# Mutating an antibody Fv against a bacterial antibiotic biosynthesis monooxygenase

Target, bacterial antibiotic biosynthesis monooxygenase: MSEARVSNNKTEFAVIYQWLIKPGKETQFRKAWEGLTLLQMNNRGSRGSRLHKSEQGTWIAYAQWVDKKSWEASCEQKPEDEMWSQLMLDAVEDTWPPTFLAPIADHLMPEQLASQGLTGPHVKH

Starting Fv, with heavy chain (HC) and light chain (LC) each numbered sequentially: VH: EVQLQQSGTVLARPGASVKMSCKASGYLFFMPYVHWVKQRPGQGLEWIGTIDTWKGETSYNQKFKGKAKLTAVTSASTAYMEVSSLTNEDSAVYYCTRGYSPRQAAFAYWGQGTSVTVSS VL: DVLMTQTPLSLPVSLGDQASISCRSSQSLLHSNGNNYLEWYLQKPGQSPKLLIYKASNRYSGVPDRFSGSGSGTDFTLKISRVEAEDLGVYYCFQGYSGPTFGGGTKLEIK

The predicted pose of the binder on its target:
């Protein structure tokens, strides 16, 4: 059993990625993206990410990080990333530069709280 | 933080070769292409070529074929450019920069430049 | 090769003016995927170039909103709504669509 890392619930940095996927390689991209995302969540400072299709046909990820330094360190090539990185890049027709974000307000409902039947903010009076 | 660190100033004689380096730290994800750009004193920017540091594949501006040679050592996150048969026309600042794809450069990160002076 | 022609070569301005810089390509930069592969860079004296605009109209992160890019195909424009002192320098357009090339540059300077 891998050790649970005591995580900071604070997210100080977020990134928006955007890609145009090669026709017929959508499943390859998604699987590779998921593989990399799970590695990043394993003690590399990722606070999770969500992948979306836009109405314009591009794919967009919103990725949360403890801080920018953690994101920068995770972007360095690592041997365990290689297969997922190669598969992901092979599926990409085009990409946009990432958009860097500093969170300033957060009212997202955590999935754990939603699955417990709770509604609204975490804190009640 | 993402940085491209280039090797230092070079003073060279005509006919010699110079090999300069560009070491990346921080962000390499989805930026496998290293591009090289020449700028002579008081002049504009001129694209030399690119290397796909993942595959080792290169593409050159026709003007620089045979003049410039691009290589990379991916495990060291370092790209190299060798400029051969130096003449006064090769005196310039040479920048490295990283791009996202062959058609979308979007050079967000630039090295500080390597100054090369060729004097007889 | 794609020829990139910038006008004007020199653009003297007063601080607070609007500035407009034109870039024309000898071939269309509009890809069948709908993207225009045209970029704008600013090089301040003694510095490396900095990315301003990519895909013709997208502002790179950290670039002030007084910068805007427009155009399609062969004709592109960079506008600065209110020139500030830190905007002075040489502006380059760039295409990576077909054999990457820079425009010749436009010097933005105080009149």
């Amino acid at each position: 059993m891998s050790e649970a890392r005591v995580s900071n619930n604070k997210t100080e940095f977020a990134v928006i990625y955007q890609w145009l996927i090669k026709p017929g390689k959508e499943t390859q991209f998604r699987k590779a993206w998921e593989g990399l995302t799970l590695l990043q969540m394993n003690n590399r400072g990722s606070r999770g990410s969500r992948l979306h299709k836009s109405e314009q046909g591009t794919w967009i990820a919103y990725a949360q990080w403890v801080d920018k330094k953690s994101w920068e360190a995770s972007c360095e090539q690592k041997p365990e990333d290689e297969m997922w990185s190669q598969l992901m890049l092979d599926a990409v027709e085009d990409t946009w530069p990432p958009t860097f974000l500093a969170p300033i307000a957060d009212h997202l409902m955590p999935e754990q709280l939603a699955s417990q039947g709770l509604t609204g903010p975490h804190v009640k009076h | 933080e993402v940085q491209l660190q280039q090797s230092g100033t070079v003073l060279a004689r005509p006919g010699a070769s110079v090999k300069m380096s560009c070491k990346a730290s921080g962000y390499l994800f989805f930026m496998p292409y290293v591009h090289w750009v020449k700028q002579r004193p008081g002049q504009g920017l001129e694209w030399i070529g690119t290397i796909d540091t993942w595959k080792g594949e290169t593409s050159y501006n026709q003007k620089f074929k045979g003049k410039a040679k691009l290589t990379a050592v991916t495990s060291a996150s370092t790209a190299y450019m060798e400029v051969s048969s130096l003449t006064n026309e090769d005196s310039a600042v040479y920048y490295c920069t990283r791009g996202y794809s062959p058609r979308q450069a979007a050079f967000a990160y630039w090295g500080q430049g390597t100054s090369v002076t060729v004097s007889s | 090769d794609v020829l990139m022609t910038q006008t004007p070569l020199s653009l003297p301005v007063s601080l607070g003016d609007q500035a407009s810089i034109s870039c024309r390509s000898s071939q269309s930069l509009l890809h069948s995927n709908g993207n225009n592969y045209l970029e704008w860079y600013l090089q301040k004296p003694g510095q490396s170039p900095k990315l301003l605009i990519y895909k013709a109209s997208n502002r790179y992160s950290g670039v002030p909103d007084r910068f805007s890019g427009s155009g399609s195909g062969t004709d592109f424009t960079l506008k600065i709504s209110r020139v500030e002192a830190e905007d002075l320098g040489v502006y380059y357009c760039f295409q990576g669509y077909s054999g990457p090339t820079f425009g010749g540059g436009t010097k933005l300077e105080i009149k």

All structures and binding outcomes here were computed, and none was measured.

## Trial 1

According to the structural model, HC p.Tyr109Pro with LC p.Asn58Asp decreased binding relative to the reference, the best design so far and here the starting Fv. The original residues only grazed target Phe100 and Trp96, respectively, and their replacements made no lasting contact. HC Leu28 gained packing on target Cys75, but HC Tyr27 left Trp71 and Cys75, which may have cost more.

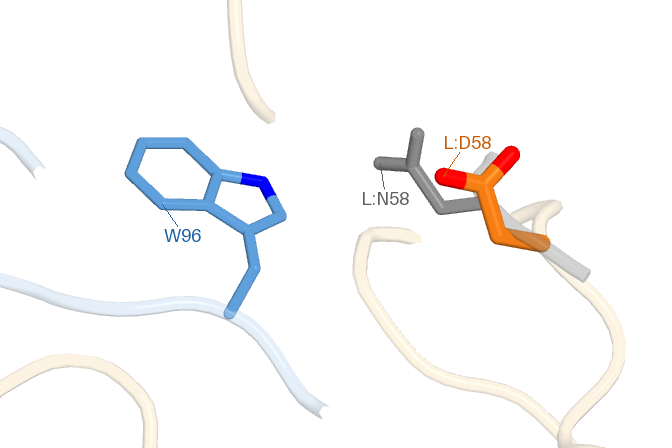
LC p.Asn58Asp near target Trp96, with the old side chain gray, the new one orange and target residues blue. The close-ups each come from a single predicted structure, whose polar contacts are dashed; the discussion ignores those that don't recur across predictions.

## Trial 2

HC p.Leu28Ala in CDR-H1 and HC p.Tyr100Asp in CDR-H3 together disfavored predicted binding. HC residue 28 still brushed target Cys75. HC Asp100 lay against target Pro97 and Pro98 as tyrosine had, but a small carboxylate probably suited those nonpolar rings less well. HC Tyr27 and Phe30 also lost target Trp71 and Trp19, respectively.

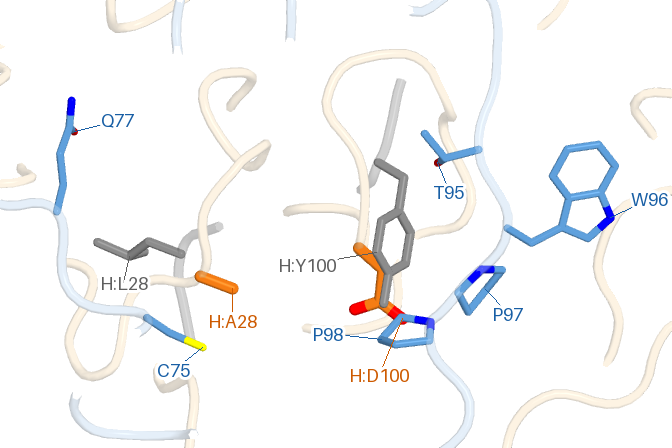
HC p.Tyr100Asp and p.Leu28Ala with target Cys75, Trp96, Pro97 and Pro98.

## Trial 3

Against the target, HC p.Gly26Ser with LC p.Tyr37His made for a worse predicted binder. The variant could not be placed reliably, so its contacts were unknown. In the reference, HC Gly26 skimmed target Cys75 and Glu76, while LC Tyr37 hydrogen-bonded to and packed against target Asp94. The shorter histidine may not have reached that carboxylate.

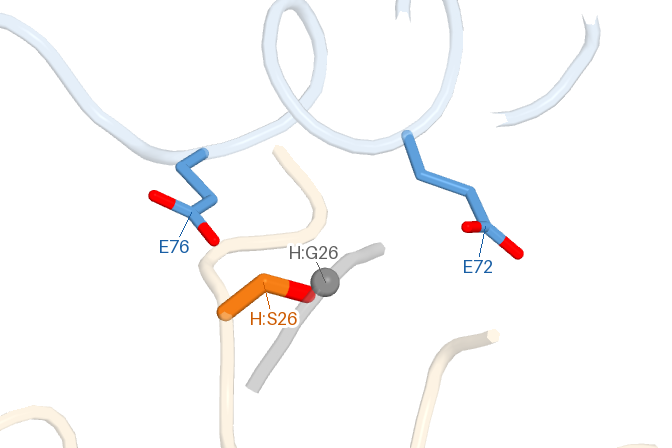
HC p.Gly26Ser overlaid on the reference pose, beside target Glu72 and Glu76.

## Trial 4

When the binder took on HC p.Tyr100Ser and LC p.Tyr37Met, the result was a large predicted loss of binding. No dependable pose emerged. Serine offered little surface to cover target Pro97 and Pro98, and methionine lacked the hydroxyl for target Asp94. Either could have been responsible.

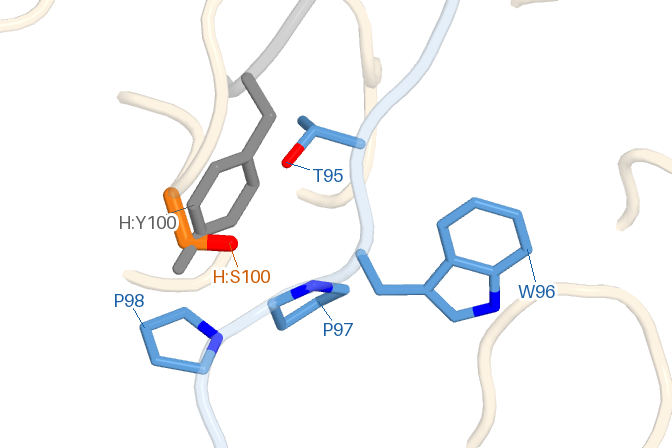
HC p.Tyr100Ser overlaid on the reference pose, beside target Trp96, Pro97 and Pro98.

## Trial 5

With LC p.Tyr37Leu and LC p.Tyr60Gln, computed binding came out far weaker than for the reference. The binding mode was unresolved. Leucine could not donate a side-chain hydrogen bond to target Asp94, and glutamine removed the CDR-L2 ring that had rested on target Pro97.

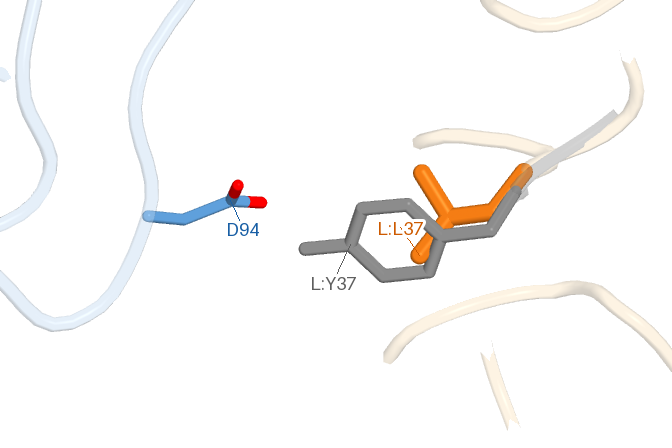
LC p.Tyr37Leu beside target Asp94.

## Trial 6

According to the model, HC p.Phe29Ala, p.Trp54Gly and p.Tyr100Phe with LC p.Asn33Asp sharply decreased binding. No credible complex was obtained. Alanine removed the ring packed on target Leu36, Cys75 and Met88, and glycine the ring on Gln77, Ser85 and Gln86. HC Phe100 stayed aromatic, while LC Asp33 added charge where asparagine had touched target Leu20. These effects could not be separated.

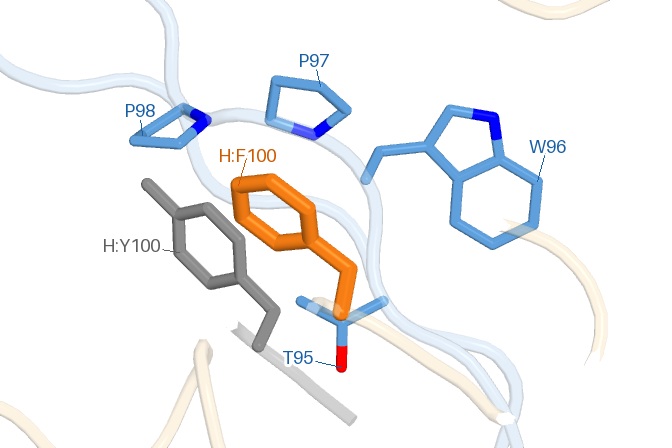
HC p.Tyr100Phe with target Thr95, Trp96, Pro97 and Pro98.

## Trial 7

HC p.Tyr27Phe in CDR-H1 and LC p.Ser61Thr in CDR-L2 had a roughly neutral influence on predicted binding and were not kept. HC residue 27 traded packing on target Trp71 and Cys75 for a main-chain hydrogen bond with Cys75. HC Phe30 left target Trp19 and picked up Leu36 and Ser85, while LC Thr61 just reached target Pro98. Gains and losses apparently balanced.

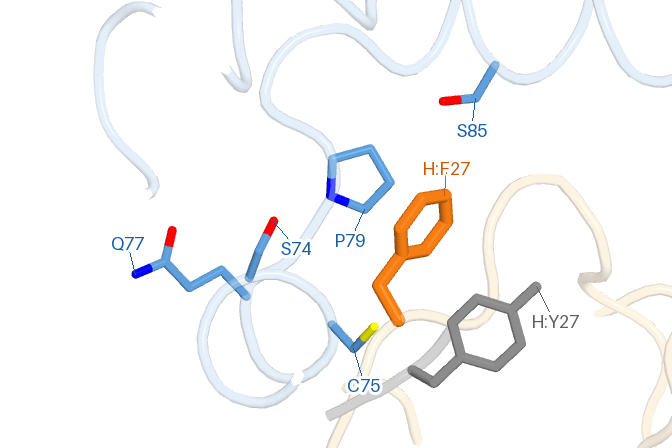
HC p.Tyr27Phe near target Cys75, Gln77 and Pro79, with the old binder overlaid on the new pose.

## Trial 8

Against the target, HC p.Trp54Gly with HC p.Gln104Ile made for an essentially unchanged predicted binder, and the reference stayed. HC Gly54 gave up tryptophan's packing, but its backbone hydrogen-bonded to target Gln86. HC Ile104 packed on target Asp94 and Thr95, which glutamine had only grazed. This may have compensated, although CDR-H1 contacts shifted too.

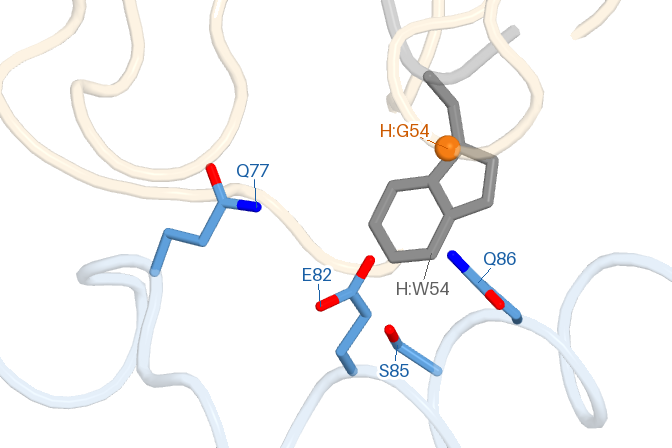
HC p.Trp54Gly with target Gln77, Ser85 and Gln86.

## Trial 9

Taking on HC p.Tyr27Ser and LC p.Asn35His, p.Tyr37Lys and p.Tyr54Ser gave the binder a large predicted loss of binding. Its placement was uncertain. LC Asn35 and Tyr37 had both hydrogen-bonded to target Asp94, and the serines removed rings from target Trp71 and Cys75 (HC) and Trp96 and Pro97 (LC). Offering Asp94 a positive charge did not rescue this combination.

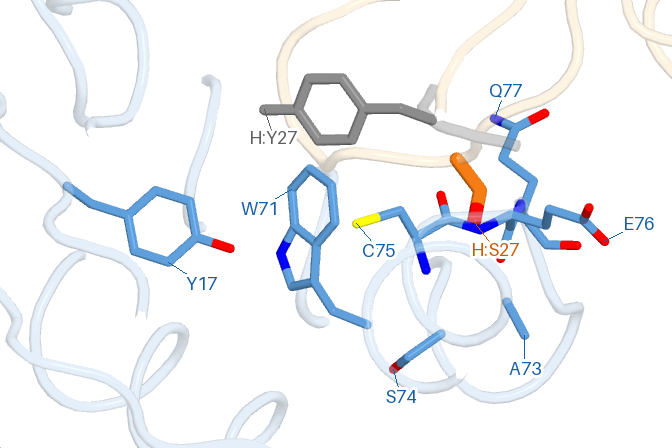
HC p.Tyr27Ser overlaid on the reference pose, near target Trp71, Cys75 and Glu76.

## Trial 10

With HC p.Phe29Leu and LC p.Tyr37Val, p.Tyr60Ile and p.Ser61Pro, modelled binding came out much weaker than for the reference. No trustworthy pose was found. Smaller aliphatic groups replaced the rings facing target Leu36 and Met88, Asp94, and Pro97, suggesting that hydrophobicity alone was insufficient. LC Ser61 had made no stable contact, but proline could have distorted its loop.

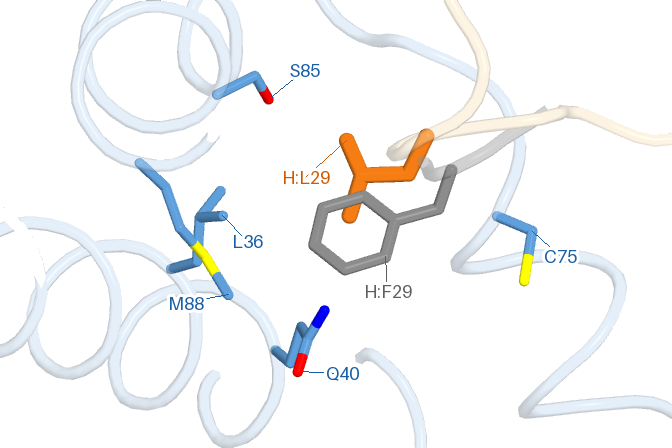
HC p.Phe29Leu with target Leu36, Cys75 and Met88.

## Trial 11

According to the model, HC p.Gly26Asn and p.Ser101Val with LC p.Tyr54Val and p.Ser61Ile greatly decreased binding. The variant had no well-defined pose. LC Tyr54, a framework residue, had packed on target Trp96 and Pro97, whereas the other sites made little or no contact. HC Val101 put a nonpolar group near target Asp94, but the contacts identified no single cause.

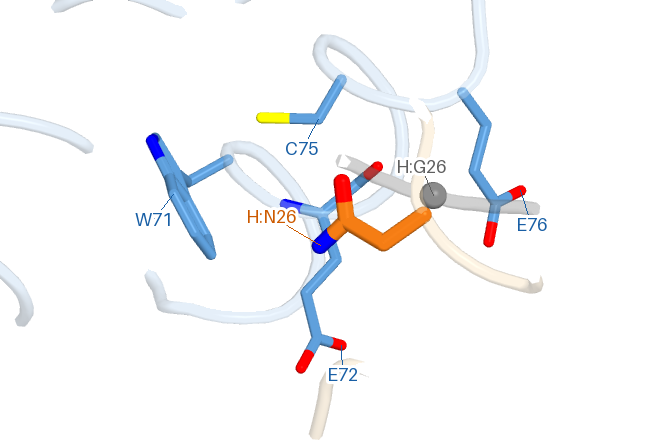
HC p.Gly26Asn near target Glu72, Cys75 and Glu76.

## Trial 12

HC p.Phe30Gln and p.Tyr100Ile with LC p.Tyr54Trp and p.Lys55Leu, all at the interface, strongly disfavored predicted binding. New contacts could not be assigned. LC Lys55 had formed a salt bridge with target Asp94 and a hydrogen bond to the Thr95 backbone, both impossible for a leucine side chain. The HC mutations also removed rings from target Trp19, Met88, Leu89 and the Pro97–Pro98 pair.

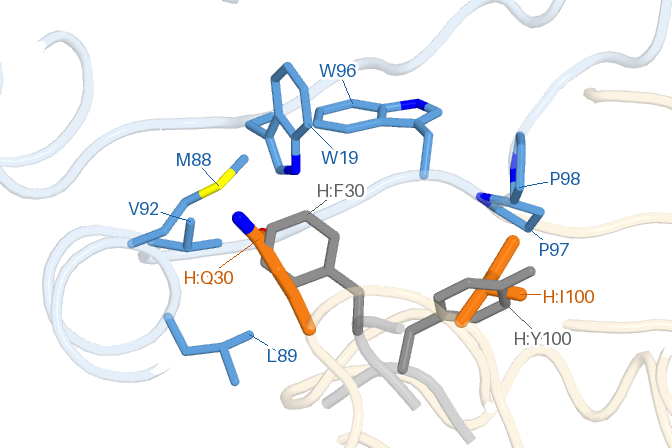
HC p.Phe30Gln and p.Tyr100Ile overlaid on the reference pose, with target Trp19, Met88, Leu89, Pro97 and Pro98.

## Trial 13

Against the target, HC p.Phe29Trp, p.Phe30Tyr, p.Tyr100Trp and p.Gln104Thr made for a better predicted binder, which became the reference. HC Trp29 kept target Leu36 and Met88 and added Pro79, Ser85 and Leu89, while HC Tyr30 moved to Cys75. HC Trp100 added target Trp71 to Pro97 and Pro98, and HC Thr104 merely brushed Asp94. HC Ser25 and the HC Tyr27 backbone gained hydrogen bonds to target Glu76. The broader indole rings plausibly covered the nonpolar surfaces better, though no mutation was tested alone.

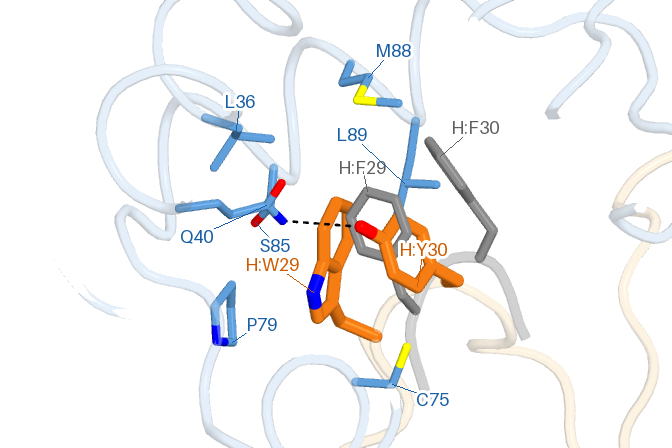
HC p.Phe29Trp and p.Phe30Tyr with target Leu36, Cys75, Pro79, Met88 and Leu89.

## Trial 14

When the binder took on HC p.Gly26Glu and LC p.Tyr37Ile, the result was a large predicted loss of binding. HC Glu26 pressed against the like-charged target Glu76, and LC Ile37 lost hold of target Asp94. Hydrogen bonds from HC Ser25 to Glu76 and from the HC Leu28 backbone to target Cys75 also disappeared. Repulsion and lost polar contacts probably both contributed.

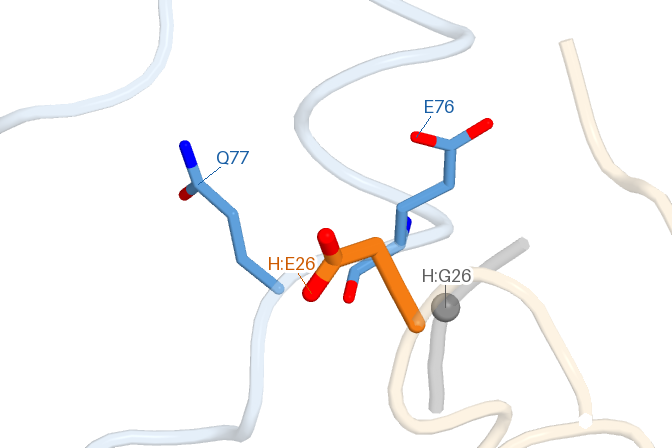
HC p.Gly26Glu beside target Glu76 and Gln77.

## Trial 15

With HC p.Tyr27Phe, p.Lys55Arg and p.Ser101Glu and LC p.Tyr37Arg, predicted binding came out far weaker than for the reference. No reliable pose remained. HC Ser101 and LC Tyr37 had both hydrogen-bonded to target Asp94, which glutamate would be expected to repel. The conservative changes were less obvious suspects: HC Tyr27 had lain along target Glu76 to Lys78, and HC Lys55 had scarcely reached Asp90.

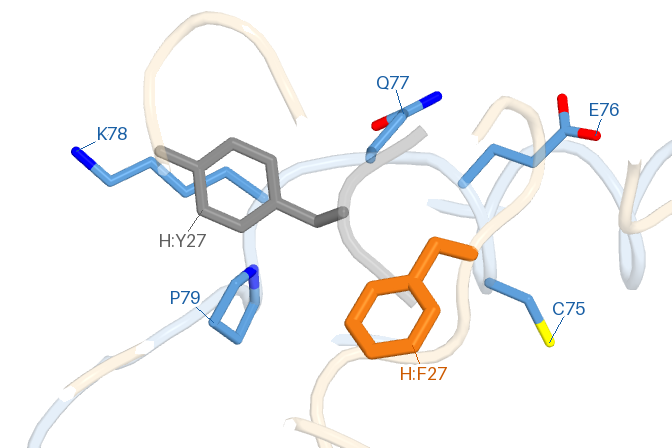
HC p.Tyr27Phe overlaid on the reference pose, along target Cys75 to Pro79.

## Trial 16

According to the model, HC p.Trp54Tyr with LC p.Gly96Ser increased binding, and both were carried forward. In CDR-H2, HC Tyr54 kept target Gln86 and exchanged Pro79 for Leu89, perhaps a better nonpolar fit. LC residue 96 had no persistent contact before or after, so any contribution from it was probably indirect.

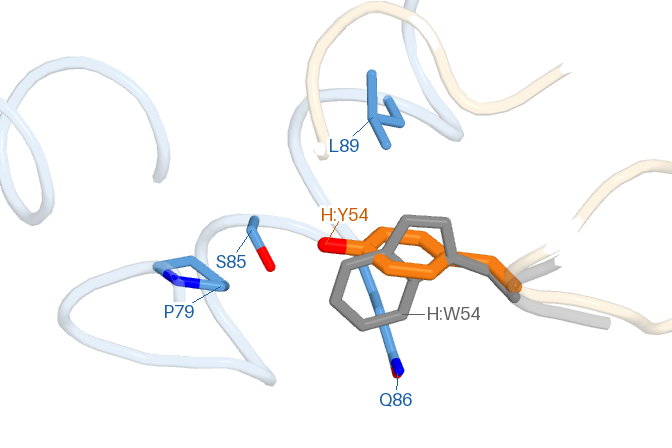
HC p.Trp54Tyr with target Pro79, Gln86 and Leu89.

## Trial 17

HC p.Tyr30Arg in CDR-H1 and LC p.Tyr54Ser in the framework favored predicted binding, and both were kept. HC Arg30 gave up packing on target Cys75 and only grazed Tyr17, Gln40 and Met88. LC Ser54 left target Trp96 and just brushed Pro97, so local contacts did not explain the gain. Elsewhere, LC Asn35 lost its hydrogen bond to target Asp94, but LC Ser61 engaged target Phe100 and the HC Val2 backbone bonded to Glu76. The binder may have settled differently. LC p.Tyr54Ser had also appeared in trial 9, so its accompanying residues seemed to matter.

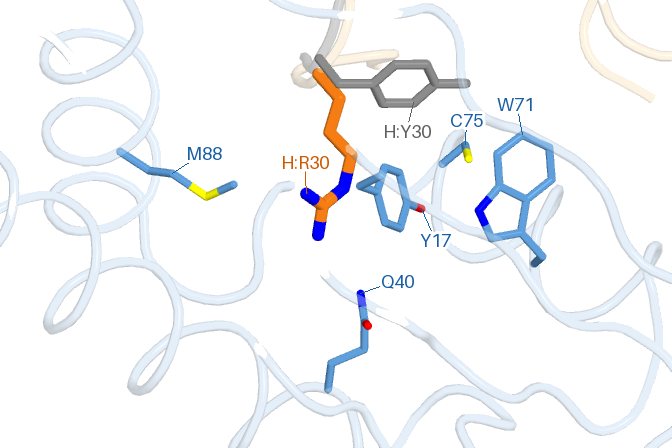
HC p.Tyr30Arg with target Tyr17, Gln40, Cys75 and Met88.

## Final design and target preferences

The best design came from trial 17: VH: EVQLQQSGTVLARPGASVKMSCKASGYLWRMPYVHWVKQRPGQGLEWIGTIDTYKGETSYNQKFKGKAKLTAVTSASTAYMEVSSLTNEDSAVYYCTRGWSPRTAAFAYWGQGTSVTVSS VL: DVLMTQTPLSLPVSLGDQASISCRSSQSLLHSNGNNYLEWYLQKPGQSPKLLISKASNRYSGVPDRFSGSGSGTDFTLKISRVEAEDLGVYYCFQSYSGPTFGGGTKLEIK

It carried HC p.Phe29Trp, p.Phe30Arg, p.Trp54Tyr, p.Tyr100Trp and p.Gln104Thr, with LC p.Tyr54Ser and p.Gly96Ser. Its predicted binding was far better than the starting Fv's, with moderate confidence in the interface.

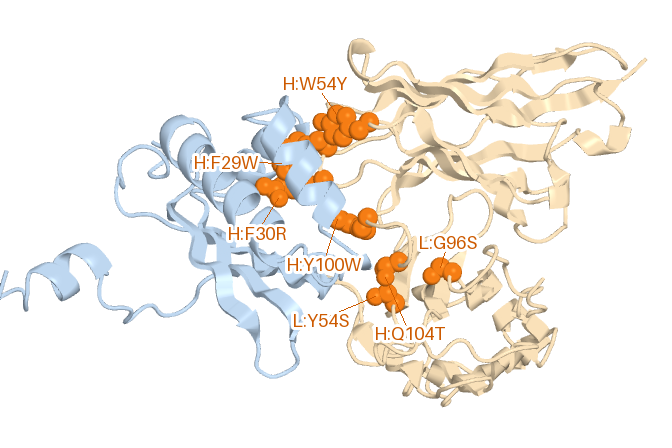
The final complex, with the target pale blue, the binder pale orange and side chains differing from the start as orange spheres.

Because mutations were always combined, preferences at single positions remained inferences. Around target Asp94, the predictions favored hydrogen-bond donors and a positive charge: LC Tyr37, HC Ser101, HC Thr104 and LC Lys55, with HC Arg103 pairing with neighboring Glu93.

They favored aromatic rings on the nonpolar surfaces: HC Trp29 against target Leu36, Pro79, Met88 and Leu89, HC Tyr54 on Leu89, HC Trp100 on Pro98 and LC Tyr60 on Pro97. Rings were dispensable at HC 30 and LC 54 in the final setting. At target Cys75 and Glu76, they favored hydrogen bonds from HC Ser25 and the backbones of HC Val2, Tyr27 and Leu28.

The predictions argued against acidic side chains facing target Glu76 or Asp94 and against shrinking HC 29 or 100. Every variant that replaced HC Gly26 or LC Tyr37 was also predicted to bind worse, so both were best left in place.